The target is an HPF/RaiA family ribosome-associated protein from Bacteroidota.

Target sequence: MKIQFNTDKTIIGDERHEDFFTSQIATELDRFQSHISRIEAHLSDENGKKKGIGDMRCLLEARIEGKQPIAVSFQANTMEQAVSGALEKLKASLNTIIGHMQNH

Starting nanobody, numbered sequentially along the chain: QVQLVESGGGSVQAGGSLRLSCAASGVISSIVVMGWFRQAPGKQREFVAAISVKYGGAYYADSVKGRFTITRDNAKNTMYLQMDSLKPEDTAVYYCNAIARIGPGVYELYWGQGTQVTVSS

A model of the two together, with the target as the first chain:
């Protein structure tokens, strides 16, 4: 499974966190990989550079074979929380769609 | 391109310890993160620990913090998971994985075959 990971310019780079978040996304979604051709992830700071209050958004898009893509987003105070929240939303959607397929 | 082989699994009593190994081979220069995941029968695969290859930072699931330690030996291209104070709930097949950066912002995931860990009460 291939992942495209992007951050906006207002997020001060921490390559360790990008690599870790990519690993988290790939591995938590891997059980769906037979149905997913690609994951796109976008991490952004909704406040930009105005305040130090973390208002991070993670958007995840999954391309599913034979279906329209699923996109979810989650906003939180930290990058870790934003990624985890978006993953939980996406996994819930994927469980519903793919769970029906596996029951038959 | 990247091959991962786990070893060190086995059976222990609750409270015991095990050390897992994951040896990487192939195009190892592209690996940026290595990690451990586990899957108990009838359950979904879950995160255990990960380590940044370049920076050495380690991350842990809340359920294993303080009991498990992930390390890496760069010279051997091998990652280790020291598991202490083991509980029956730690019983699972443990998989190592690696994330390789194959282009700007583009990553690919590799898995090992898994090693069984059994913790009896």

Every structure here is computed, and every verdict on binding comes from a prediction rather than a measurement.

## Mutant 1: CDR1

We put threonine in place of the binder's Val32, and expect essentially no change. Both side chains are small and branched, and both rest against the target's Asp19. The starting design remains our reference.

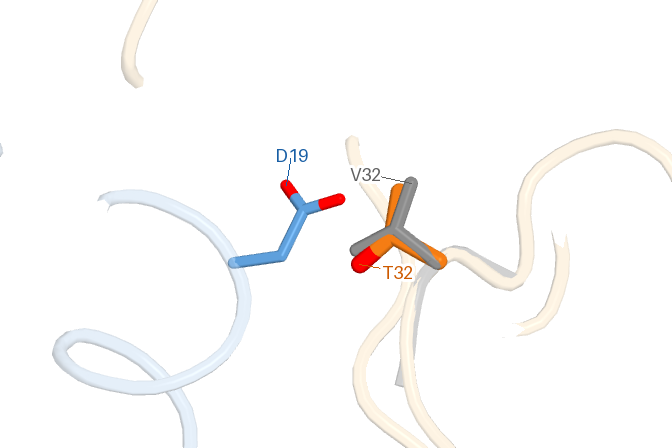
Threonine in place of Val32 beside target Asp19, with the old side chain gray, the new one orange and target residues blue. Each close-up shows one of several predicted models, with close polar atoms joined by dashes; the text goes by what most predictions agree on, which may be fewer bonds.

## Mutant 2: CDR1 and CDR3

Lysine in place of Val33, with methionine in place of Leu109, is expected to hurt. The valine touches target Asp19 and Ser23, and the leucine touches target Asp30. Longer, more flexible replacements may fit poorly, but the mutant cannot be placed reliably enough to tell.

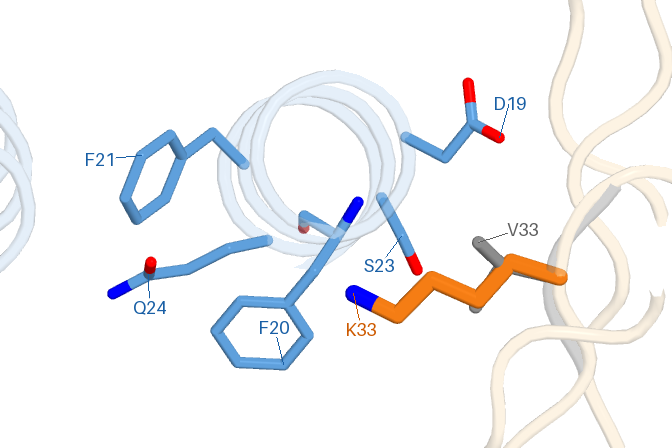
Lysine in place of Val33, overlaid on the earlier pose near target Asp19, Phe20 and Ser23.

## Mutant 3: CDR2 and CDR3

Next come aspartate in place of Ala50, leucine in place of Arg101, asparagine in place of Ile102 and alanine in place of Val106. The set is expected to hurt, and its position on the target is uncertain. Plausibly, it costs something to put charge beside target Phe20 while removing Arg101's salt bridges to target Glu15 and Asp19.

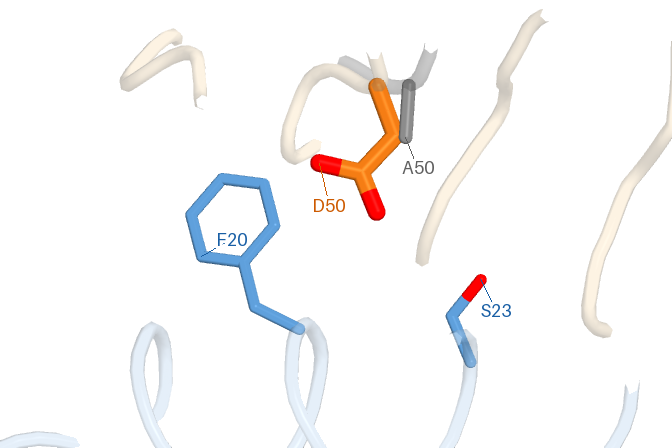
Aspartate in place of Ala50, near target Phe20 and Ser23.

## Mutant 4: CDR2 and CDR3

Asparagine in place of Ser52, threonine in place of Ala58, alanine in place of Gly103 and arginine in place of Gly105 are together expected to hurt. The original residues have little or no contact with the target, and no dependable complex emerges, so contacts offer no explanation.

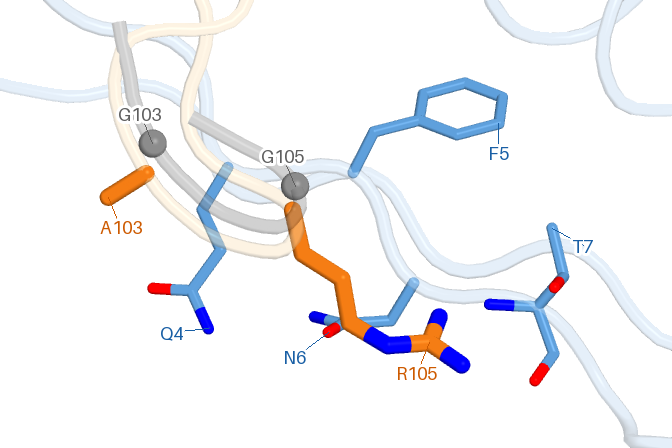
Arginine in place of Gly105 and alanine in place of Gly103, near target Gln4, Phe5 and Asn6.

## Mutant 5: CDR2 and CDR3

Now we try phenylalanine in place of Ser52, histidine in place of Tyr59, leucine in place of Gly105 and glutamine in place of Tyr107. These are expected to hurt. In the reference, Tyr59 hydrogen-bonds to target His17, and Tyr107 to target Glu18 and Asp19. With the new arrangement unresolved, we cannot blame any one swap.

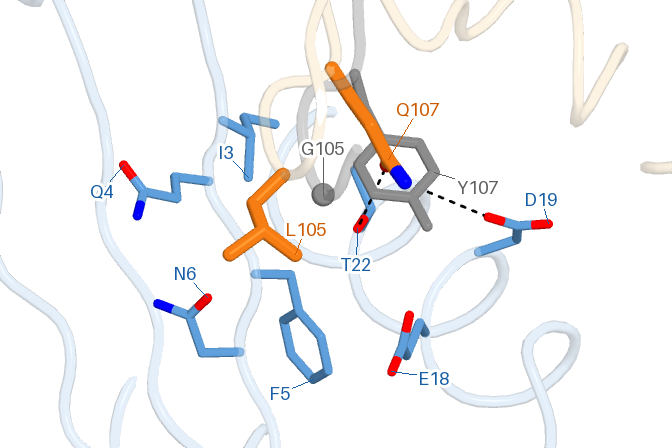
Glutamine in place of Tyr107 and leucine in place of Gly105, near target Gln4, Glu18 and Asp19.

## Mutant 6: CDR3

Tryptophan in place of Ile99, plus histidine in place of Leu109, is expected to hurt. The originals lie against Ser23 and Asp30 of the target's helix. Tryptophan may be too bulky there, though the model settles on no clear arrangement.

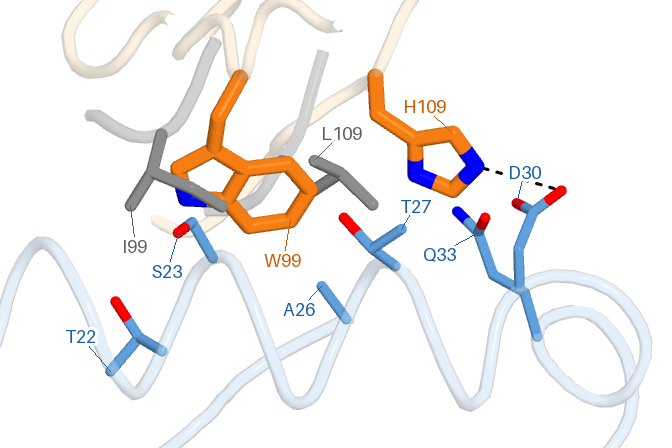
Tryptophan in place of Ile99 and histidine in place of Leu109, near target Ser23, Thr27 and Asp30.

## Mutant 7: CDR3

With tryptophan in place of Arg101 and asparagine in place of Tyr107, the change is expected to hurt. Both original residues engage the target's acidic patch of Glu15, Glu18 and Asp19. Losing the positive charge may matter, but the docking is too uncertain to say.

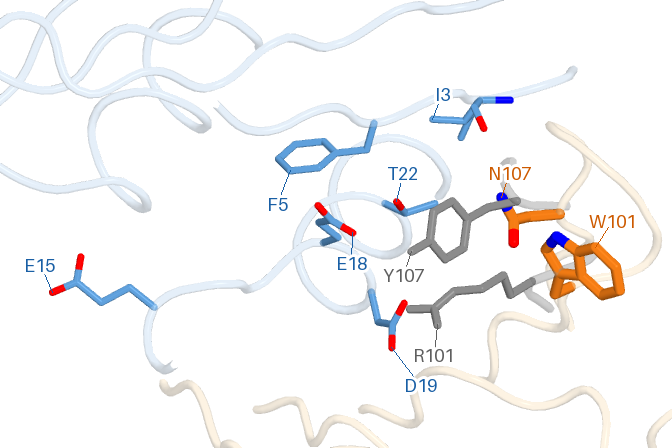
Asparagine in place of Tyr107 and tryptophan in place of Arg101, near target Glu15, Glu18 and Asp19.

## Mutant 8: CDR3

Aspartate in place of Asn97 and phenylalanine in place of Tyr107 are expected to hurt. One adds charge where the binder grazes target Ser23 and Thr27; the other removes a hydroxyl near target Glu18 and Asp19. We get no trustworthy placement and cannot separate their effects.

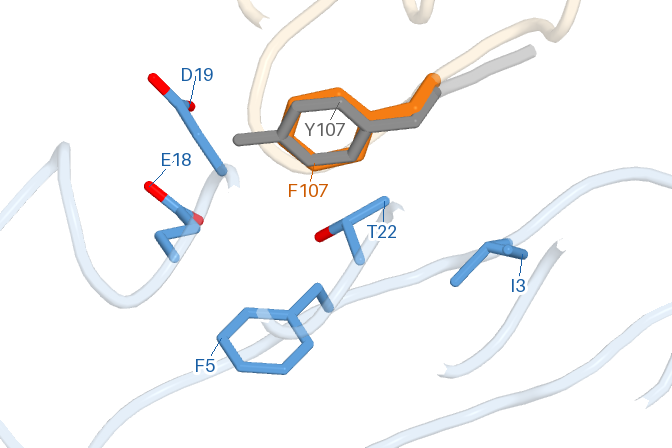
Phenylalanine in place of Tyr107, near target Glu18, Asp19 and Thr22.

## Mutant 9: CDR2

Here we put aspartate in place of Gly57 and histidine in place of Tyr59. The pair is expected to help greatly. Where glycine had no steady partner, aspartate forms a salt bridge with target Arg16. Histidine stays against target Phe20 but gives up tyrosine's contacts with target His17. The new charge pair is a likely contributor, although neither swap is isolated. Both enter the new reference.

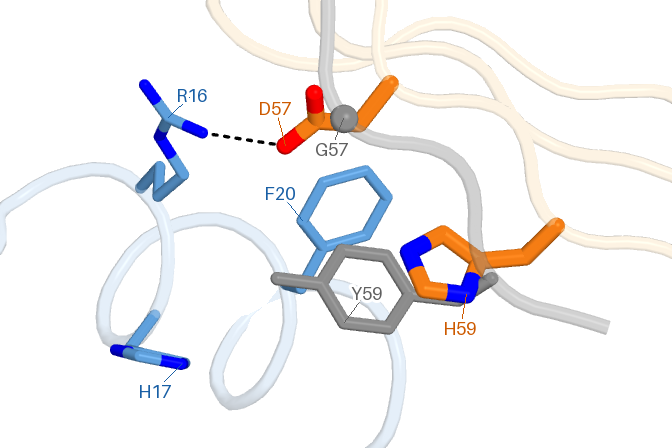
Histidine in place of Tyr59 and aspartate in place of Gly57, near target Arg16, His17 and Phe20.

## Mutant 10: CDR3

Isoleucine in place of Tyr107 is expected to make little difference. The hydrogen bonds to target Glu18 and Asp19 disappear, and the binder shifts, moving this residue's backbone bond from target Ile3 to Met1. Isoleucine leans on target Ile3 and Thr22, while binder Arg101 picks up Glu18. These contacts apparently compensate, so tyrosine is not indispensable. We keep the reference.

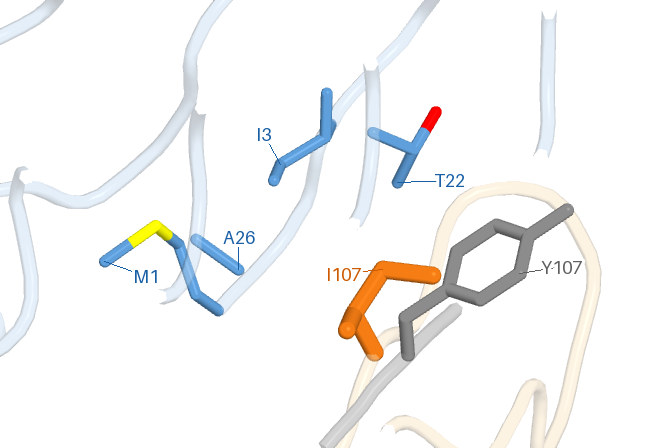
Isoleucine in place of Tyr107 near target Met1, Ile3 and Thr22, with the old binder overlaid on the new pose.

## Mutant 11: CDR2 and CDR3

Take serine in place of Ala50, leucine in place of Asn97, isoleucine in place of Pro104 and phenylalanine in place of Leu109. The expected effect is about neutral. The first three positions only brush the target, before and after. Phenylalanine trades leucine's contacts with target Thr27 and Asp30 for nonpolar contact with Met1 and Ile3. None is carried forward.

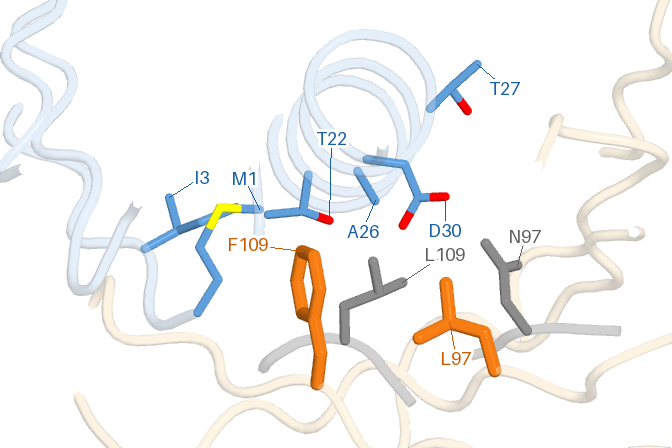
Phenylalanine in place of Leu109 and leucine in place of Asn97, near target Met1, Ile3 and Ala26.

## Mutant 12: CDR1

Leucine in place of Val32 is expected to help, and becomes part of the reference. It touches target Asp19 just as valine does, so that contact alone does not explain the gain. Elsewhere, binder Arg101 loses its salt bridge to Asp19, and CDR3's backbone bonds slide along the target's strand: Gly105 now pairs with target Ile3, and Tyr107 with target Met1.

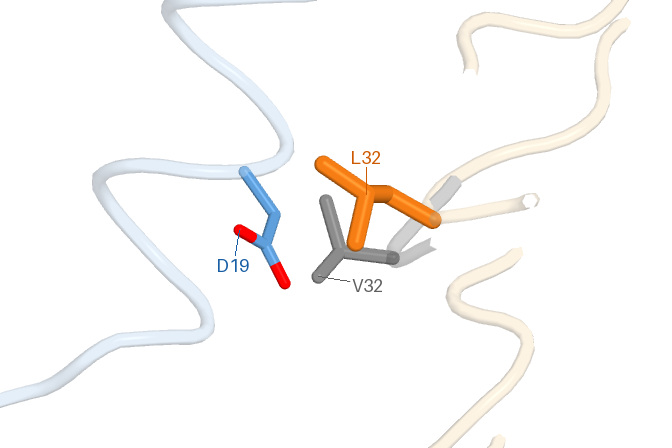
Leucine in place of Val32, beside target Asp19.

## Mutant 13: all three CDRs

We combine threonine in place of Ile28, valine in place of Leu32, serine in place of Asp57 and histidine in place of Gly105. This is expected to hurt badly. Position 28 stays clear of the target, valine still touches target Asp19, and histidine keeps the backbone bond to target Ile3. Serine, however, loses the salt bridge to target Arg16 and contact with Phe20, making it our main suspect.

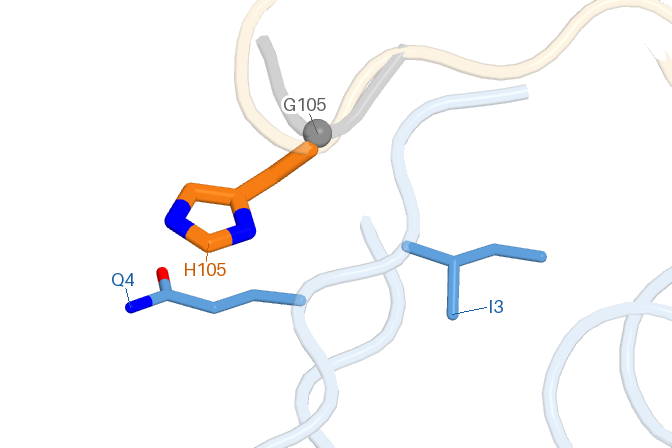
Histidine in place of Gly105, near target Ile3 and Gln4.

## Mutant 14: all three CDRs

Now take valine in place of Leu32, tyrosine in place of Val33, histidine in place of Ser52 and histidine in place of Gly105. Together they are expected to help, and all join the reference. Tyr33 covers the same target residues as Val33: Asp19, Phe20 and Ser23. His52 hydrogen-bonds to target Asp19, and His105 to target Glu18, with its backbone now paired to Phe5. The binder shifts, and its framework Arg45 gains a salt bridge to target Asp30.

Hydrogen-bond donors plausibly suit this acidic surface. Val32 and His105 also appear in the previous mutant, so their value seems to depend on the accompanying residues.

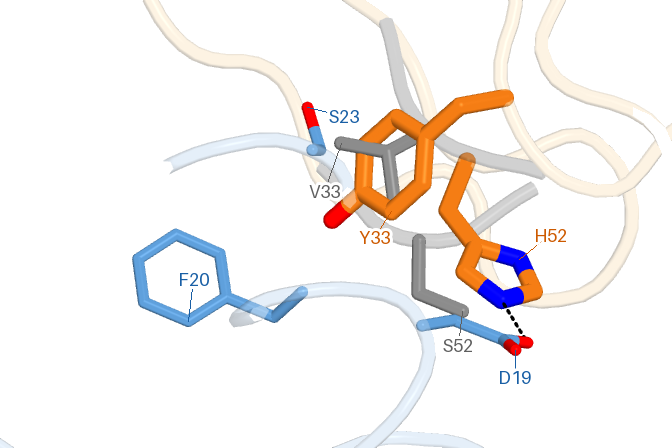
Tyrosine in place of Val33 and histidine in place of Ser52, near target Asp19, Phe20 and Ser23.

## Mutant 15: CDR2 and CDR3

Lysine in place of Tyr55, glutamate in place of Asp57, leucine in place of Glu108 and threonine in place of Leu109 are expected to hurt severely. The first two alter the partners of target Arg16; the others alter those of target Lys2, Ile3 and Ala26. No reliable complex appears, so keeping an acid at 57 is not sufficient here.

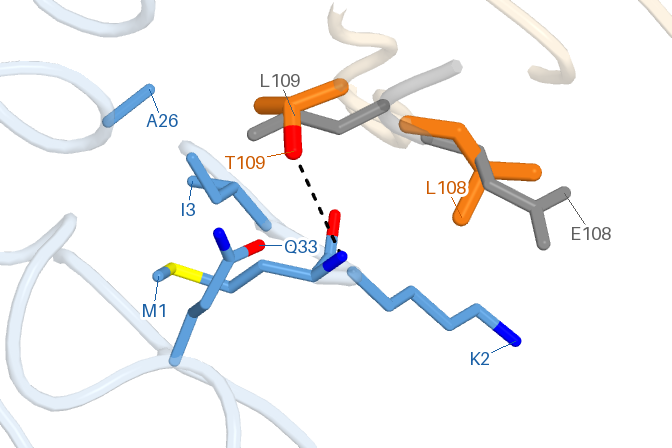
Threonine in place of Leu109 and leucine in place of Glu108, near target Lys2, Ile3 and Ala26.

## Mutant 16: CDR2 and CDR3

Lysine in place of Tyr55, this time with proline in place of Tyr107, is expected to hurt a great deal. Lysine still touches target Arg16, bringing like charges together. Proline lacks a backbone NH, and the hydrogen bonds to target Ile3, Glu18 and Asp19 vanish. The binder moves, breaking the bridge from its Arg45 to target Asp30. Either swap could be responsible.

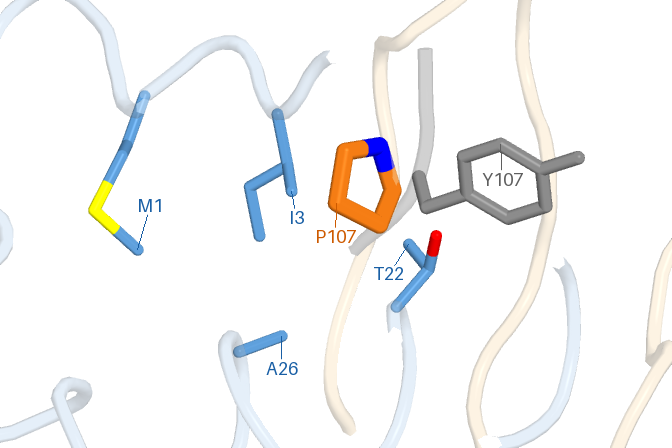
Proline in place of Tyr107 near target Ile3 and Thr22, with the old binder overlaid on the new pose.

## Mutant 17: CDR3

Glutamate in place of His105 is expected to hurt sharply. The backbone bond to target Phe5 survives, but the side chain leaves target Glu18 and hydrogen-bonds to Asn6 instead. We infer that the two glutamates repel each other, and that the new bond is poor compensation.

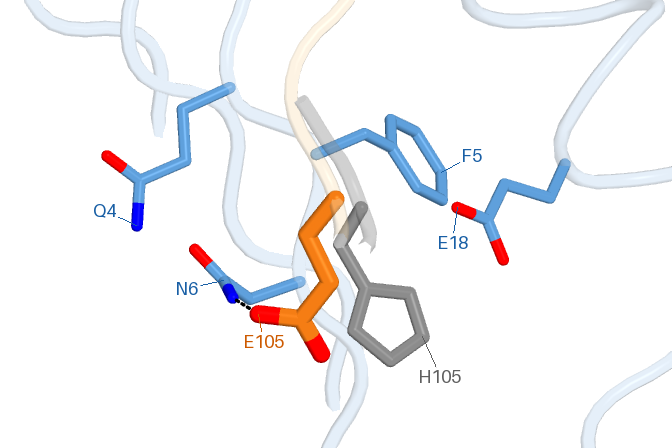
Glutamate in place of His105, near target Phe5, Asn6 and Glu18.

## What this target wants

Mutant 14 is the best design overall, predicted to bind far better than the start. It carries Tyr33, His52, Asp57, His59 and His105, with position 32 back to valine.

Its sequence: QVQLVESGGGSVQAGGSLRLSCAASGVISSIVYMGWFRQAPGKQREFVAAIHVKYGDAHYADSVKGRFTITRDNAKNTMYLQMDSLKPEDTAVYYCNAIARIGPHVYELYWGQGTQVTVSS

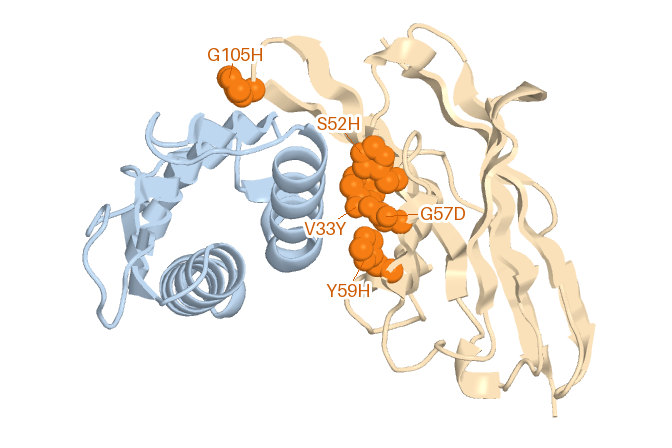
The whole final complex, with the target pale blue, the binder pale orange and side chains that differ from the start as orange spheres.

The predictions favor a binder that matches the charges along the target's helix. Binder Asp57 meets target Arg16, while the binder's Arg101 and Arg45 meet target Asp19 and Asp30. Hydrogen-bond donors at binder positions 52, 105 and 107 serve target Glu18 and Asp19, and rings at 33 and 59 cover target Phe20.

They also favor a CDR3 backbone that pairs with the target's first strand. Hydrophobic residues at binder positions 99 and 109 lie against the helix, and there is some latitude at 32, 107 and 109.

The clearest thing to avoid is an acid at binder position 105, beside target Glu18. Losing Asp57, or introducing lysine at 55 or proline at 107, also looks unfavorable, though those predictions come only from combined swaps.